Tuning a minibinder against a DUF4440 protein

The target is a DUF4440 domain-containing protein from Pseudomonadota.

Target sequence: MEDSRVWAFEESLWTADADHYREAIDAECLMVVPTAPYVLGGAEAIDAVIHTPRWTKVEMSDRRVTRPQEGLIVVAYHVTASRADAGEYTAWCTSTYRRVEHEVWTVVQHQQTPPIALGE

Starting binder: SSLLRAWLDVQEKFEKAIASGEISAASAFNASQKILSYVQSKKKYSKEELKEAFESIEKEYVEHFKDKEKFKKALKDLLEEVLKAR

Here is the predicted structure of the unmutated complex.
Amino acid sequence: MEDSRVWAFEESLWTADADHYREAIDAECLMVVPTAPYVLGGAEAIDAVIHTPRWTKVEMSDRRVTRPQEGLIVVAYHVTASRADAGEYTAWCTSTYRRVEHEVWTVVQHQQTPPIALGE
Amino acid sequence: SSLLRAWLDVQEKFEKAIASGEISAASAFNASQKILSYVQSKKKYSKEELKEAFESIEKEYVEHFKDKEKFKKALKDLLEEVLKAR
């Protein structure tokens, strides 16, 4: 999967509709988020993403992609996201994708780390 | 810091509500992420905008909690610290 498709896939995790997430999120996926419940796995991760109001504007910067082996892609980036019913949200993120069959990839890991300067 | 402590108190309310089945993991995550976004971006909003945002969040989620007054107080305490830190 080419870098441009990787970043389109990652952006879709923030902006796409519920049907997309049911196919894009692996049943074995683990997500770590900065808020309770902190760890979301399998169906919880899918449920959390499909019930999150869609981010209407997403900007990803400081993007990095690594391919540690065939069928495995790791990304890291900074996100700035906004929508009408929330403040602007920022975090440093990672995601890991695996190929489940030819041209079919799912996310198996995601983590959001907001900047440490919360108290500033 | 006082802001960090107030934030953690709100998260504790969500953790307990998830464990007791009062609120789903998805709803708790959505509520907490919204709160975090305003805490992170507090300097981009007026005091009035932040008050309105926290009131809206309280109104949207308070009915999940058995102990509504503890949840309201935790949110109010967090808002006060957010306003001080602006």
């Amino acid at each position: 999967m080419e870098d441009s498709r990787v970043w389109a896939f990652e952006e879709s995790l923030w902006t796409a509709d519920a049907d997309h997430y049911r196919e894009a999120i692996d049943a074995e996926c683990l997500m770590v988020v900065p808020t309770a419940p902190y760890v979301l796995g399998g169906a919880e991760a899918i449920d959390a993403v499909i019930h999150t109001p869609r981010w209407t504007k997403v900007e990803m910067s400081d993007r990095r992609v690594t391919r540690p082996q065939e069928g495995l892609i790791v990304v890291a980036y900074h996100v700035t996201a906004s929508r009408a019913d929330a403040g602007e949200y920022t975090a440093w993120c990672t995601s890991t994708y695996r190929r489940v069959e030819h041209e079919v990839w799912t996310v198996v890991q995601h983590q959001q780390t907001p900047p440490i300067a919360l108290g500033e | 810091s006082s802001l960090l402590r107030a934030w953690l108190d709100v998260q504790e309310k969500f953790e307990k509500a998830i464990a007791s089945g009062e609120i789903s993991a998805a709803s708790a995550f959505n509520a907490s992420q919204k709160i975090l976004s305003y805490v992170q971006s507090k300097k981009k909003y007026s005091k009035e905008e932040l008050k309105e945002a926290f009131e809206s969040i309280e109104k949207e989620y308070v009915e999940h909690f058995k102990d509504k007054e503890k949840f309201k107080k935790a949110l109010k305490d967090l808002l006060e610290e957010v306003l001080k830190a602006r």

The structures here are predicted, and every outcome is computed from them rather than measured.

What happens when the binder gets E to Q at position 15 and H to E at position 64?

Result: The mutant scores level with the starting design, which remains the reference. In the first helix, Q15 rests against target Y38 as E15 did, so the charge seems dispensable. Position 64, in the third helix, has no lasting target contact either way.

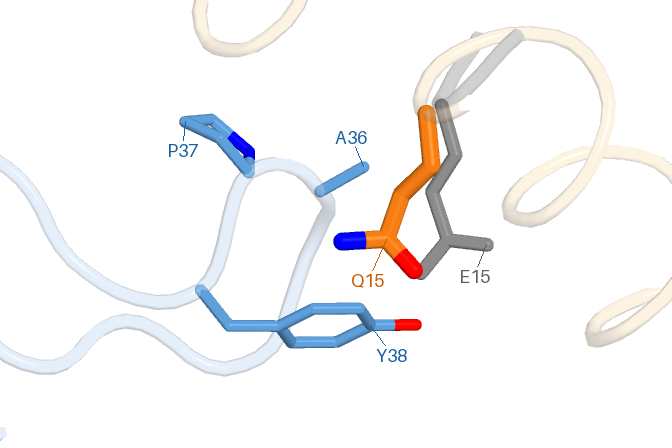
E to Q at binder position 15 near target A36, P37 and Y38, with the old side chain gray, the new one orange and target residues blue. Only one of the repeated predictions is pictured each time, with dashes for its possible hydrogen bonds; only those that persist from model to model count as bonds in the text.

How about L to I at position 3, A to S at 26 and S to M at 32?

Result: It underperforms in silico. In the second helix, S26 adds a hydrogen bond to target D47, and M32 reaches target A36. But I3 leaves target G119, and binder Q11 loses its contacts with target T35 and A36, perhaps crowded out by the methionine.

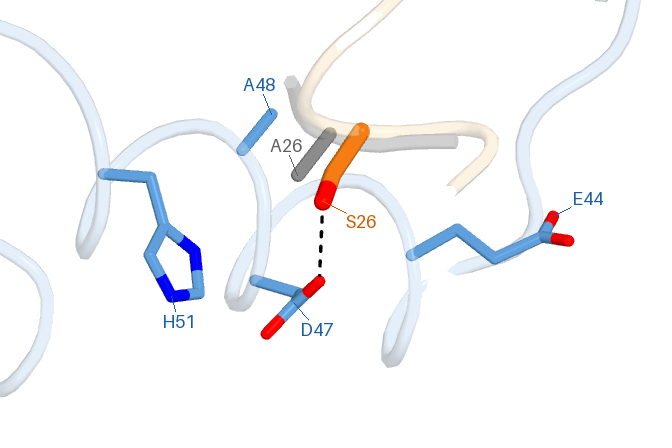
A to S at position 26, with target E44, D47, A48 and H51.

What do F to L at position 29 and N to Y at 30 do?

Result: This mutant outperforms the reference in silico and replaces it. F29 sat against target V33, whereas L29 lightly brushes a wider, mostly nonpolar patch. Y30 trades hydrogen bonds to target H51 and T52 for packing against T52, P53 and R83. The ring's broad surface may explain the gain, though neither mutation is tested alone.

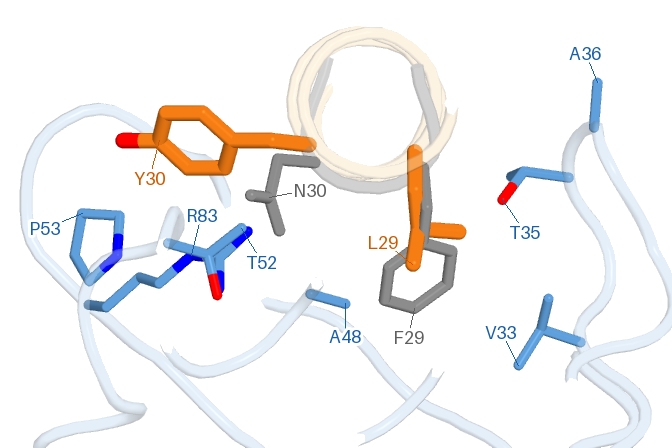
N to Y at position 30 and F to L at 29, with target V33, T35, A36, A48, T52, P53 and R83.

Does anything change with L to F at position 29, S to T at 32 and S to I at 37?

Result: The mutant scores far below the reference. F29 presses more firmly into its patch, and T32 adds hydrogen bonds to target T35 and A36. I37 touches more of the target but loses serine's hydrogen bond to the target G87 backbone. That bond may matter more than the added bulk.

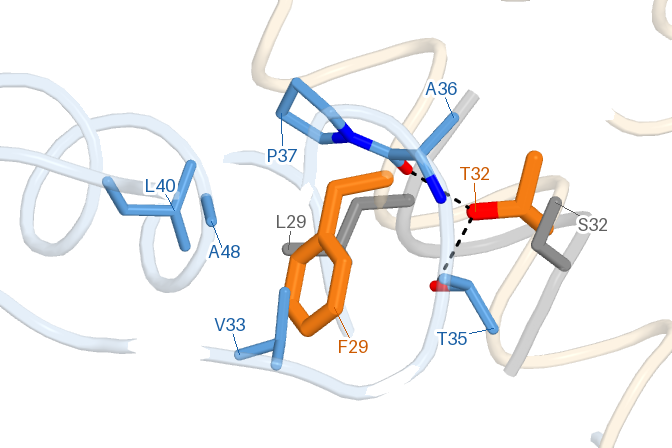
L to F at position 29 and S to T at 32, with target V33, T35, A36, P37, L40 and A48.

What if L to F at position 29 comes with Y to D at 30?

Result: This pair underperforms badly in silico. F29 settles against target V33, while D30 forms a salt bridge with target R83 and loses T52. An exposed charge pair is probably a poor substitute for the ring, although the phenylalanine may share the blame.

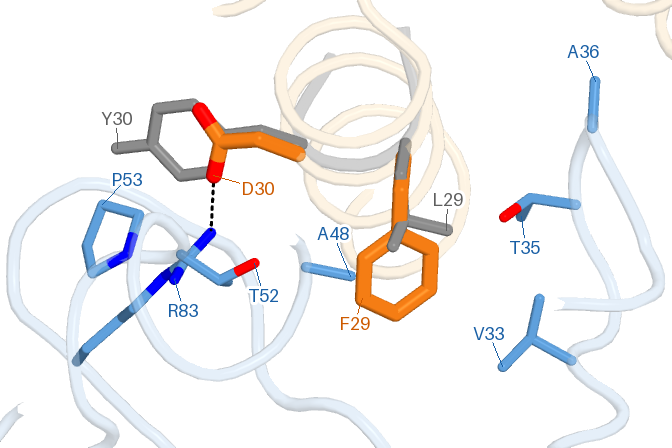
Y to D at position 30 and L to F at 29, with target V33, T35, A36, A48, T52, P53 and R83.

How do E to L at position 15, Q to N at 40 and K to L at 42 fare?

Result: They score below the reference. L15 lies closer against target A36 and Y38, and position 42 stays peripheral. N40 still hydrogen-bonds to the target T90 backbone, but loses glutamine's packing against target Y89, plausibly because it is shorter.

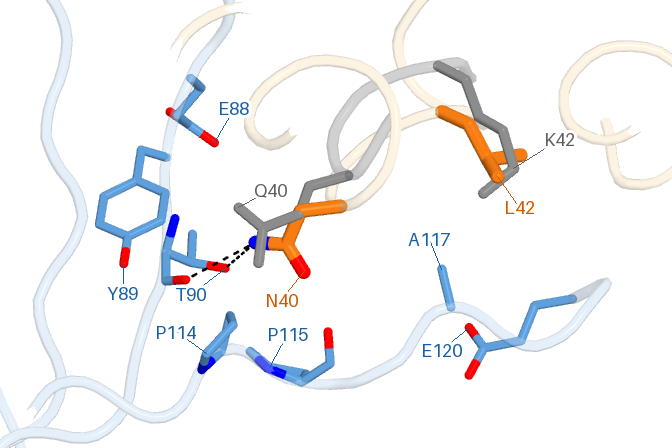
Q to N at position 40 and K to L at 42, with target E88, Y89, T90, P114, P115, A117 and E120.

What about S to R at position 2, V to A at 10 and E to Q at 15?

Result: The mutant underperforms in silico. Positions 2 and 10 make no persistent target contact, and Q15, tolerated earlier, meets target A36 and Y38. Binder L3 slips off target G119, but the contacts offer no clear explanation.

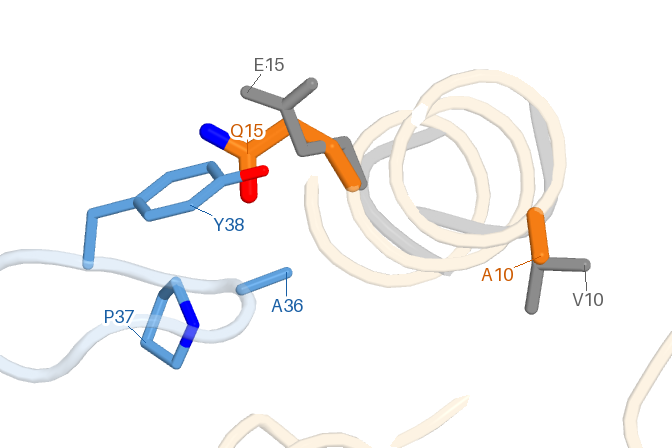
E to Q at position 15 and V to A at 10, with target A36, P37 and Y38.

Where do E to F at position 15, Q to D at 33 and K to W at 34 lead?

Result: The design scores far below the reference. F15 covers target A36, P37 and Y38, and D33, like Q33, only skims target T35 and R83. W34 hydrogen-bonds to the target D85 backbone and touches A86. Removing a positive charge and adding a negative one near acidic D85 may be the cost.

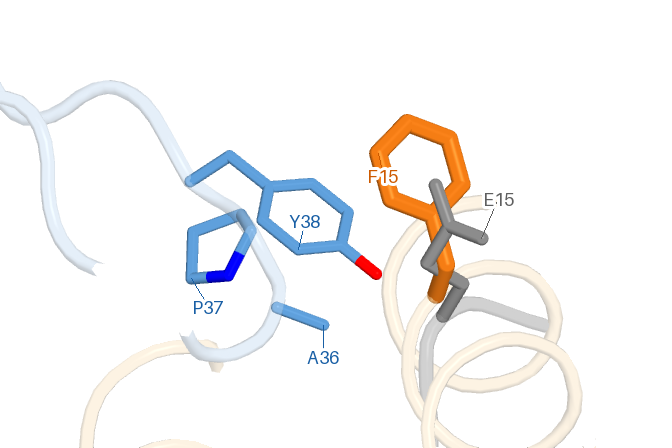
E to F at position 15, with target A36, P37 and Y38.

What comes of Q to M at position 11, I to W at 18 and K to V at 42?

Result: In silico, this mutant underperforms by a wide margin. M11 keeps touching target T35 but cannot make glutamine's hydrogen bond to the target A36 backbone. W18 retains target P37 and loses A36, while V42 falls out of contact. Weaker anchoring of the first helix is a likely contributor.

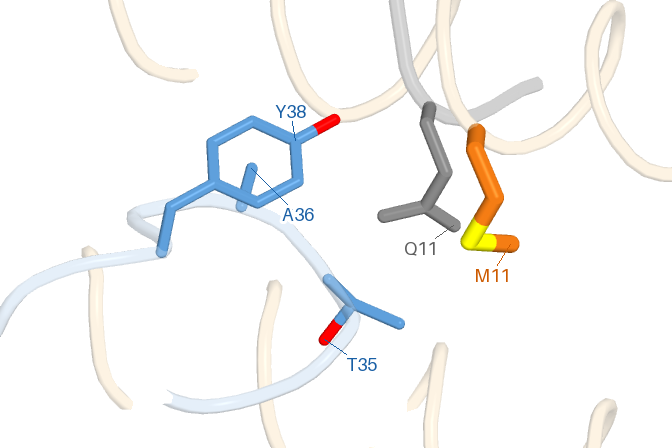
Q to M at position 11, with target T35, A36 and Y38.

How does the binder take W to Y at position 7, Y to Q at 38 and Q to Y at 40?

Result: It scores far below the reference. Y7 swaps contact with target T35 for a hydrogen bond to the P34 backbone. Q38 gives up most of the ring's contact with target A86 and G87. Y40 abandons target Y89 and T90 for P115 and L118, and binder K44 loses its salt bridge to target E88.

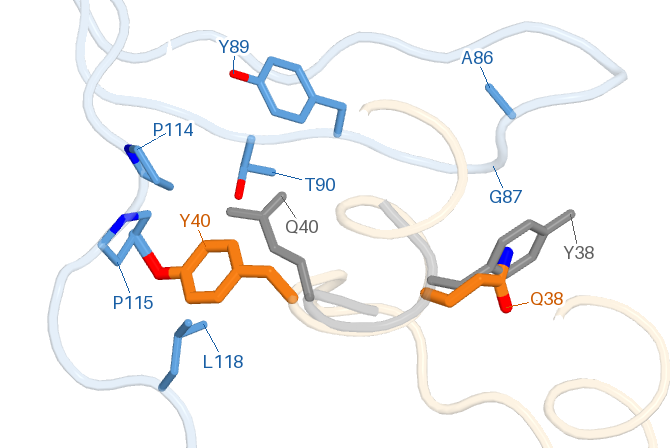
Q to Y at position 40 and Y to Q at 38, with target A86, G87, Y89, T90, P114, P115 and L118.

And with Y to K at position 38 and Q to P at 40?

Result: The mutant underperforms severely in silico. Its placement on the target is too uncertain to read new contacts. Both the ring at 38 and the amide at 40 are gone, and proline probably disrupts the second helix.

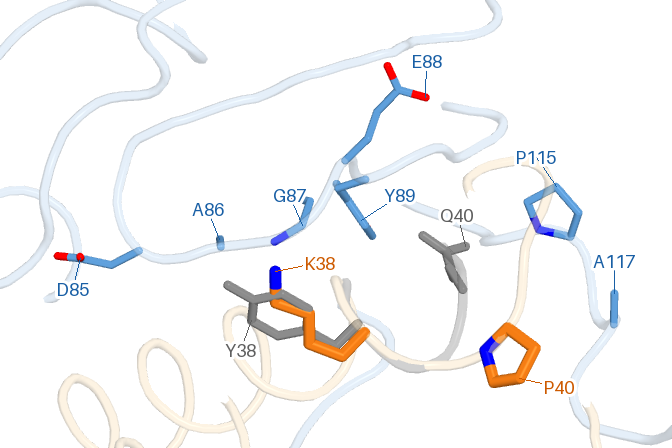
Q to P at position 40 and Y to K at 38, laid onto the reference's pose, with target D85, A86, G87, E88, Y89, P115 and A117.

What is the effect of A to S at position 26, Y to D at 30 and K to V at 34?

Result: These mutations score below the reference. S26 touches target H51 as alanine did, and V34 shifts from target D85 to A86. D30 again pairs with target R83, this time losing P53, which fits a preference for tyrosine here.

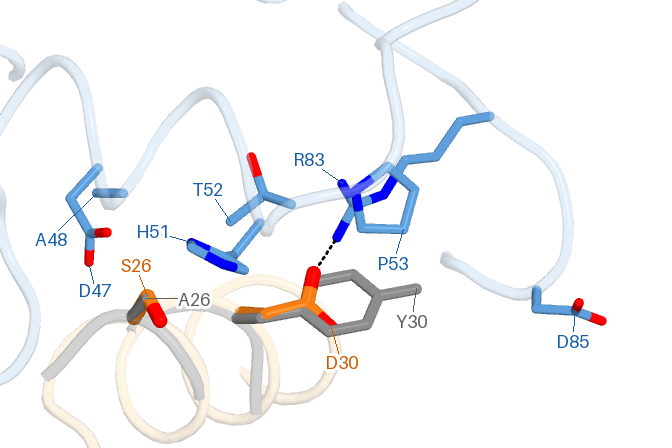
Y to D at position 30 and A to S at 26, with target D47, A48, H51, T52, P53, R83 and D85.

How do Y to Q at position 38, Q to H at 40 and Y to D at 45 compare?

Result: The mutant scores far below the reference. Q38 only grazes target G87, and D45, in the loop after the second helix, loses it altogether. H40 leaves target Y89 and T90 for P114 and P115. Glycine leaves its backbone open to flat rings, so removing both tyrosines likely hurts.

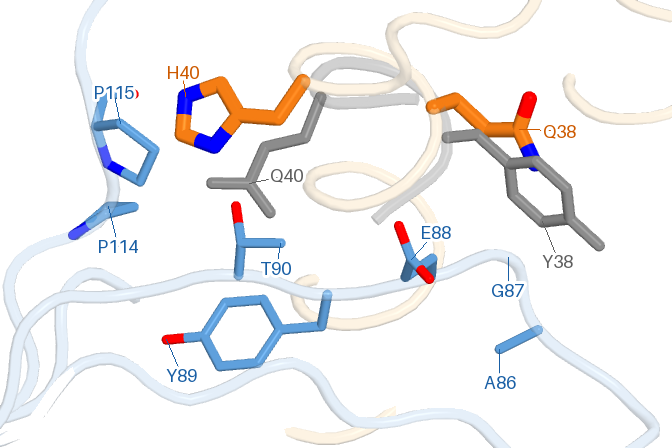
Q to H at position 40 and Y to Q at 38, with target A86, G87, E88, Y89, T90, P114 and P115.

What about Y to F at position 38 with Q to A at 40?

Result: The pair underperforms in silico. F38 preserves the ring's contact with target A86 and G87, but A40 reaches neither Y89 nor T90. That makes the missing glutamine the likelier cause.

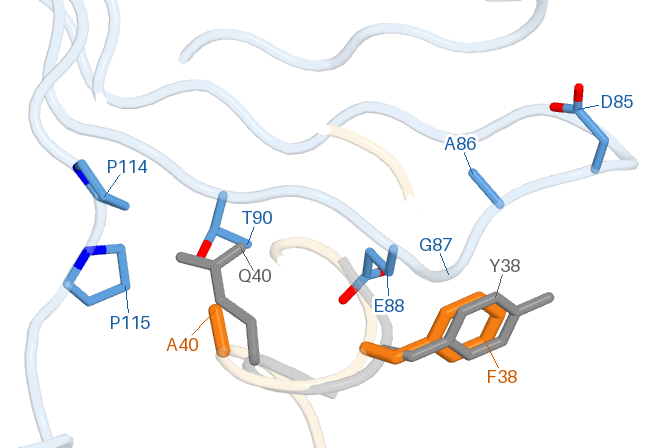
Y to F at position 38 and Q to A at 40, with target D85, A86, G87, E88, T90, P114 and P115.

What follows from A to G at position 25 and L to Y at 36?

Result: This design scores far below the reference. G25 loosens contact with target P37 and may destabilize its helix. Y36 loses target P34, keeps Y89 and reaches T35, P114 and L118, while binder Q40 comes off Y89. The ring may be too large for leucine's place.

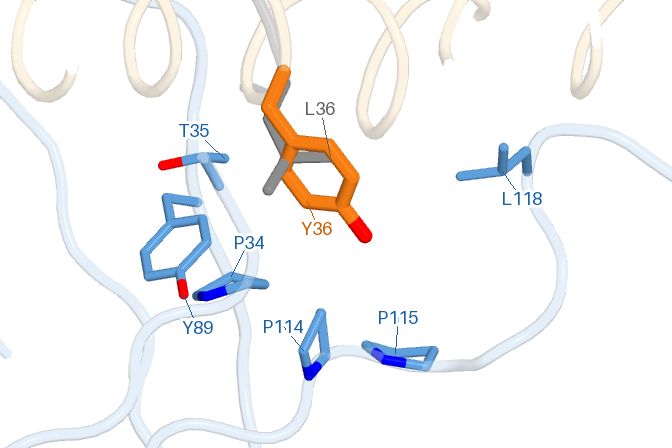
L to Y at position 36, with target P34, T35, Y89, P114, P115 and L118.

How do W to F at position 7, A to K at 25 and K to R at 43 fare?

Result: The mutant outperforms the reference in silico and takes its place. K25 keeps alanine's contact with target P37 and adds a salt bridge to target E44. F7 touches the target more lightly than tryptophan did, while binder L36 gains target T35 and L118. Position 43 stays out of steady contact. The salt bridge is a plausible contributor, but it is not isolated.

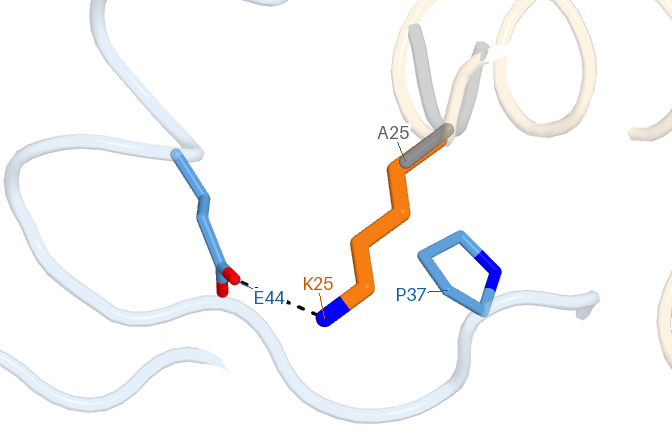
A to K at position 25, with target P37 and E44.

What do L to N at position 4 and F to I at 7 bring?

Result: They score below the new reference. Position 4 has no stable target contact either way. I7 loses the ring's light touch on target P34 and T35, and binder L36 loses target Y89 and L118, so F7 may help indirectly by supporting that leucine.

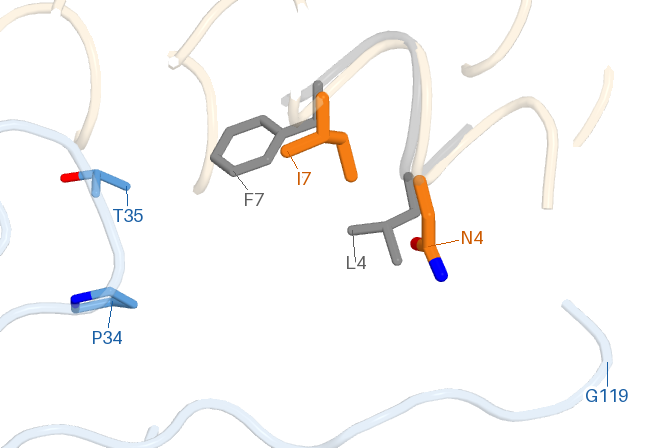
L to N at position 4 and F to I at 7, with target P34, T35 and G119.

What if the binder carries E to Q at position 15, Y to F at 38 and S to T at 46?

Result: It scores on a par with the reference, which stays. Q15 adds contact with target A36 and P37, and position 46 remains off the interface. F38 covers target A86 and G87 as tyrosine did, suggesting that the hydroxyl is optional.

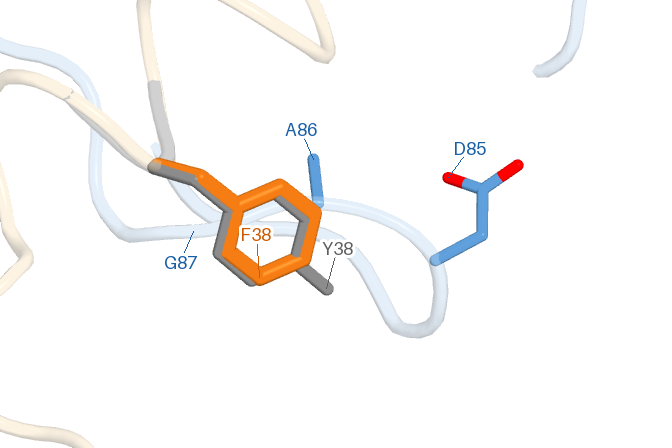
Y to F at position 38, with target D85, A86 and G87.

What happens with Q to G at position 11, A to R at 26 and S to G at 32?

Result: The mutant underperforms in silico. R26 gains a salt bridge to target D47 and contact with H51. However, G11 loses the hydrogen bond to the target A36 backbone, and both glycines lose packing against target T35. These losses, and floppier helices, may outweigh the new charge pair.

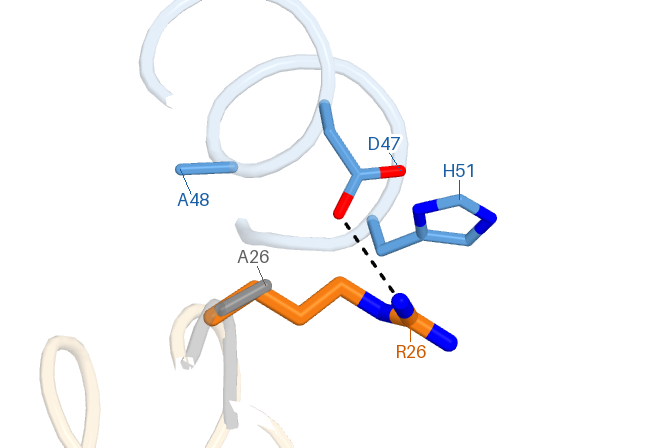
A to R at position 26, with target D47, A48 and H51.

The best design overall carries W to F at position 7, A to K at 25, F to L at 29, N to Y at 30 and K to R at 43. It scores far above the start, and its interface is predicted with confidence.

Final binder: SSLLRAFLDVQEKFEKAIASGEISKASALYASQKILSYVQSKRKYSKEELKEAFESIEKEYVEHFKDKEKFKKALKDLLEEVLKAR

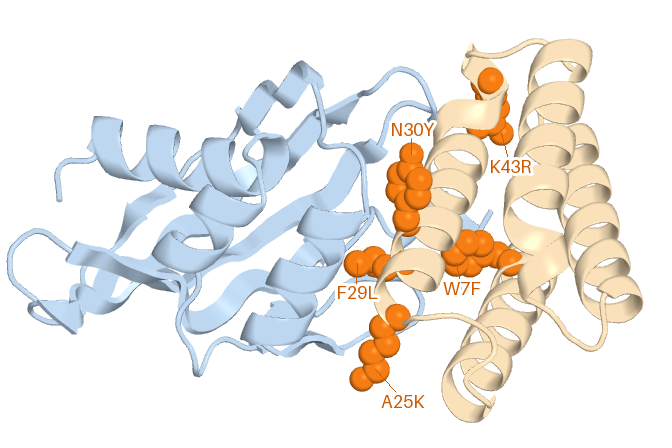
The final complex, with the target pale blue, the binder pale orange and side chains that differ from the start as orange spheres.

So what does this target want? The predictions favor an interface carried mainly by the binder's second helix, though grouped mutations leave individual credit uncertain. They favor leucine at 29 against target V33 and P37, leucine at 36 against target P34 and Y89, tyrosine at 30 over target T52, P53 and R83, and aromatic rings at 38 and 45 beside target G87.

Around that packing, the predictions favor polar side chains that reach the target's backbone: binder Q11 to A36, S37 to G87 and Q40 to T90, with Q40 also resting on Y89. Lysines at 25, 34 and 44 suit the target's acidic E44, D85 and E88.

The predictions disfavor mutants that replace those backbone-binding residues, trade interface rings for small polar groups, add bulk at 32 or 36, or put glycine or proline into the contacting helices. Extra contacts alone do not reliably improve predicted binding.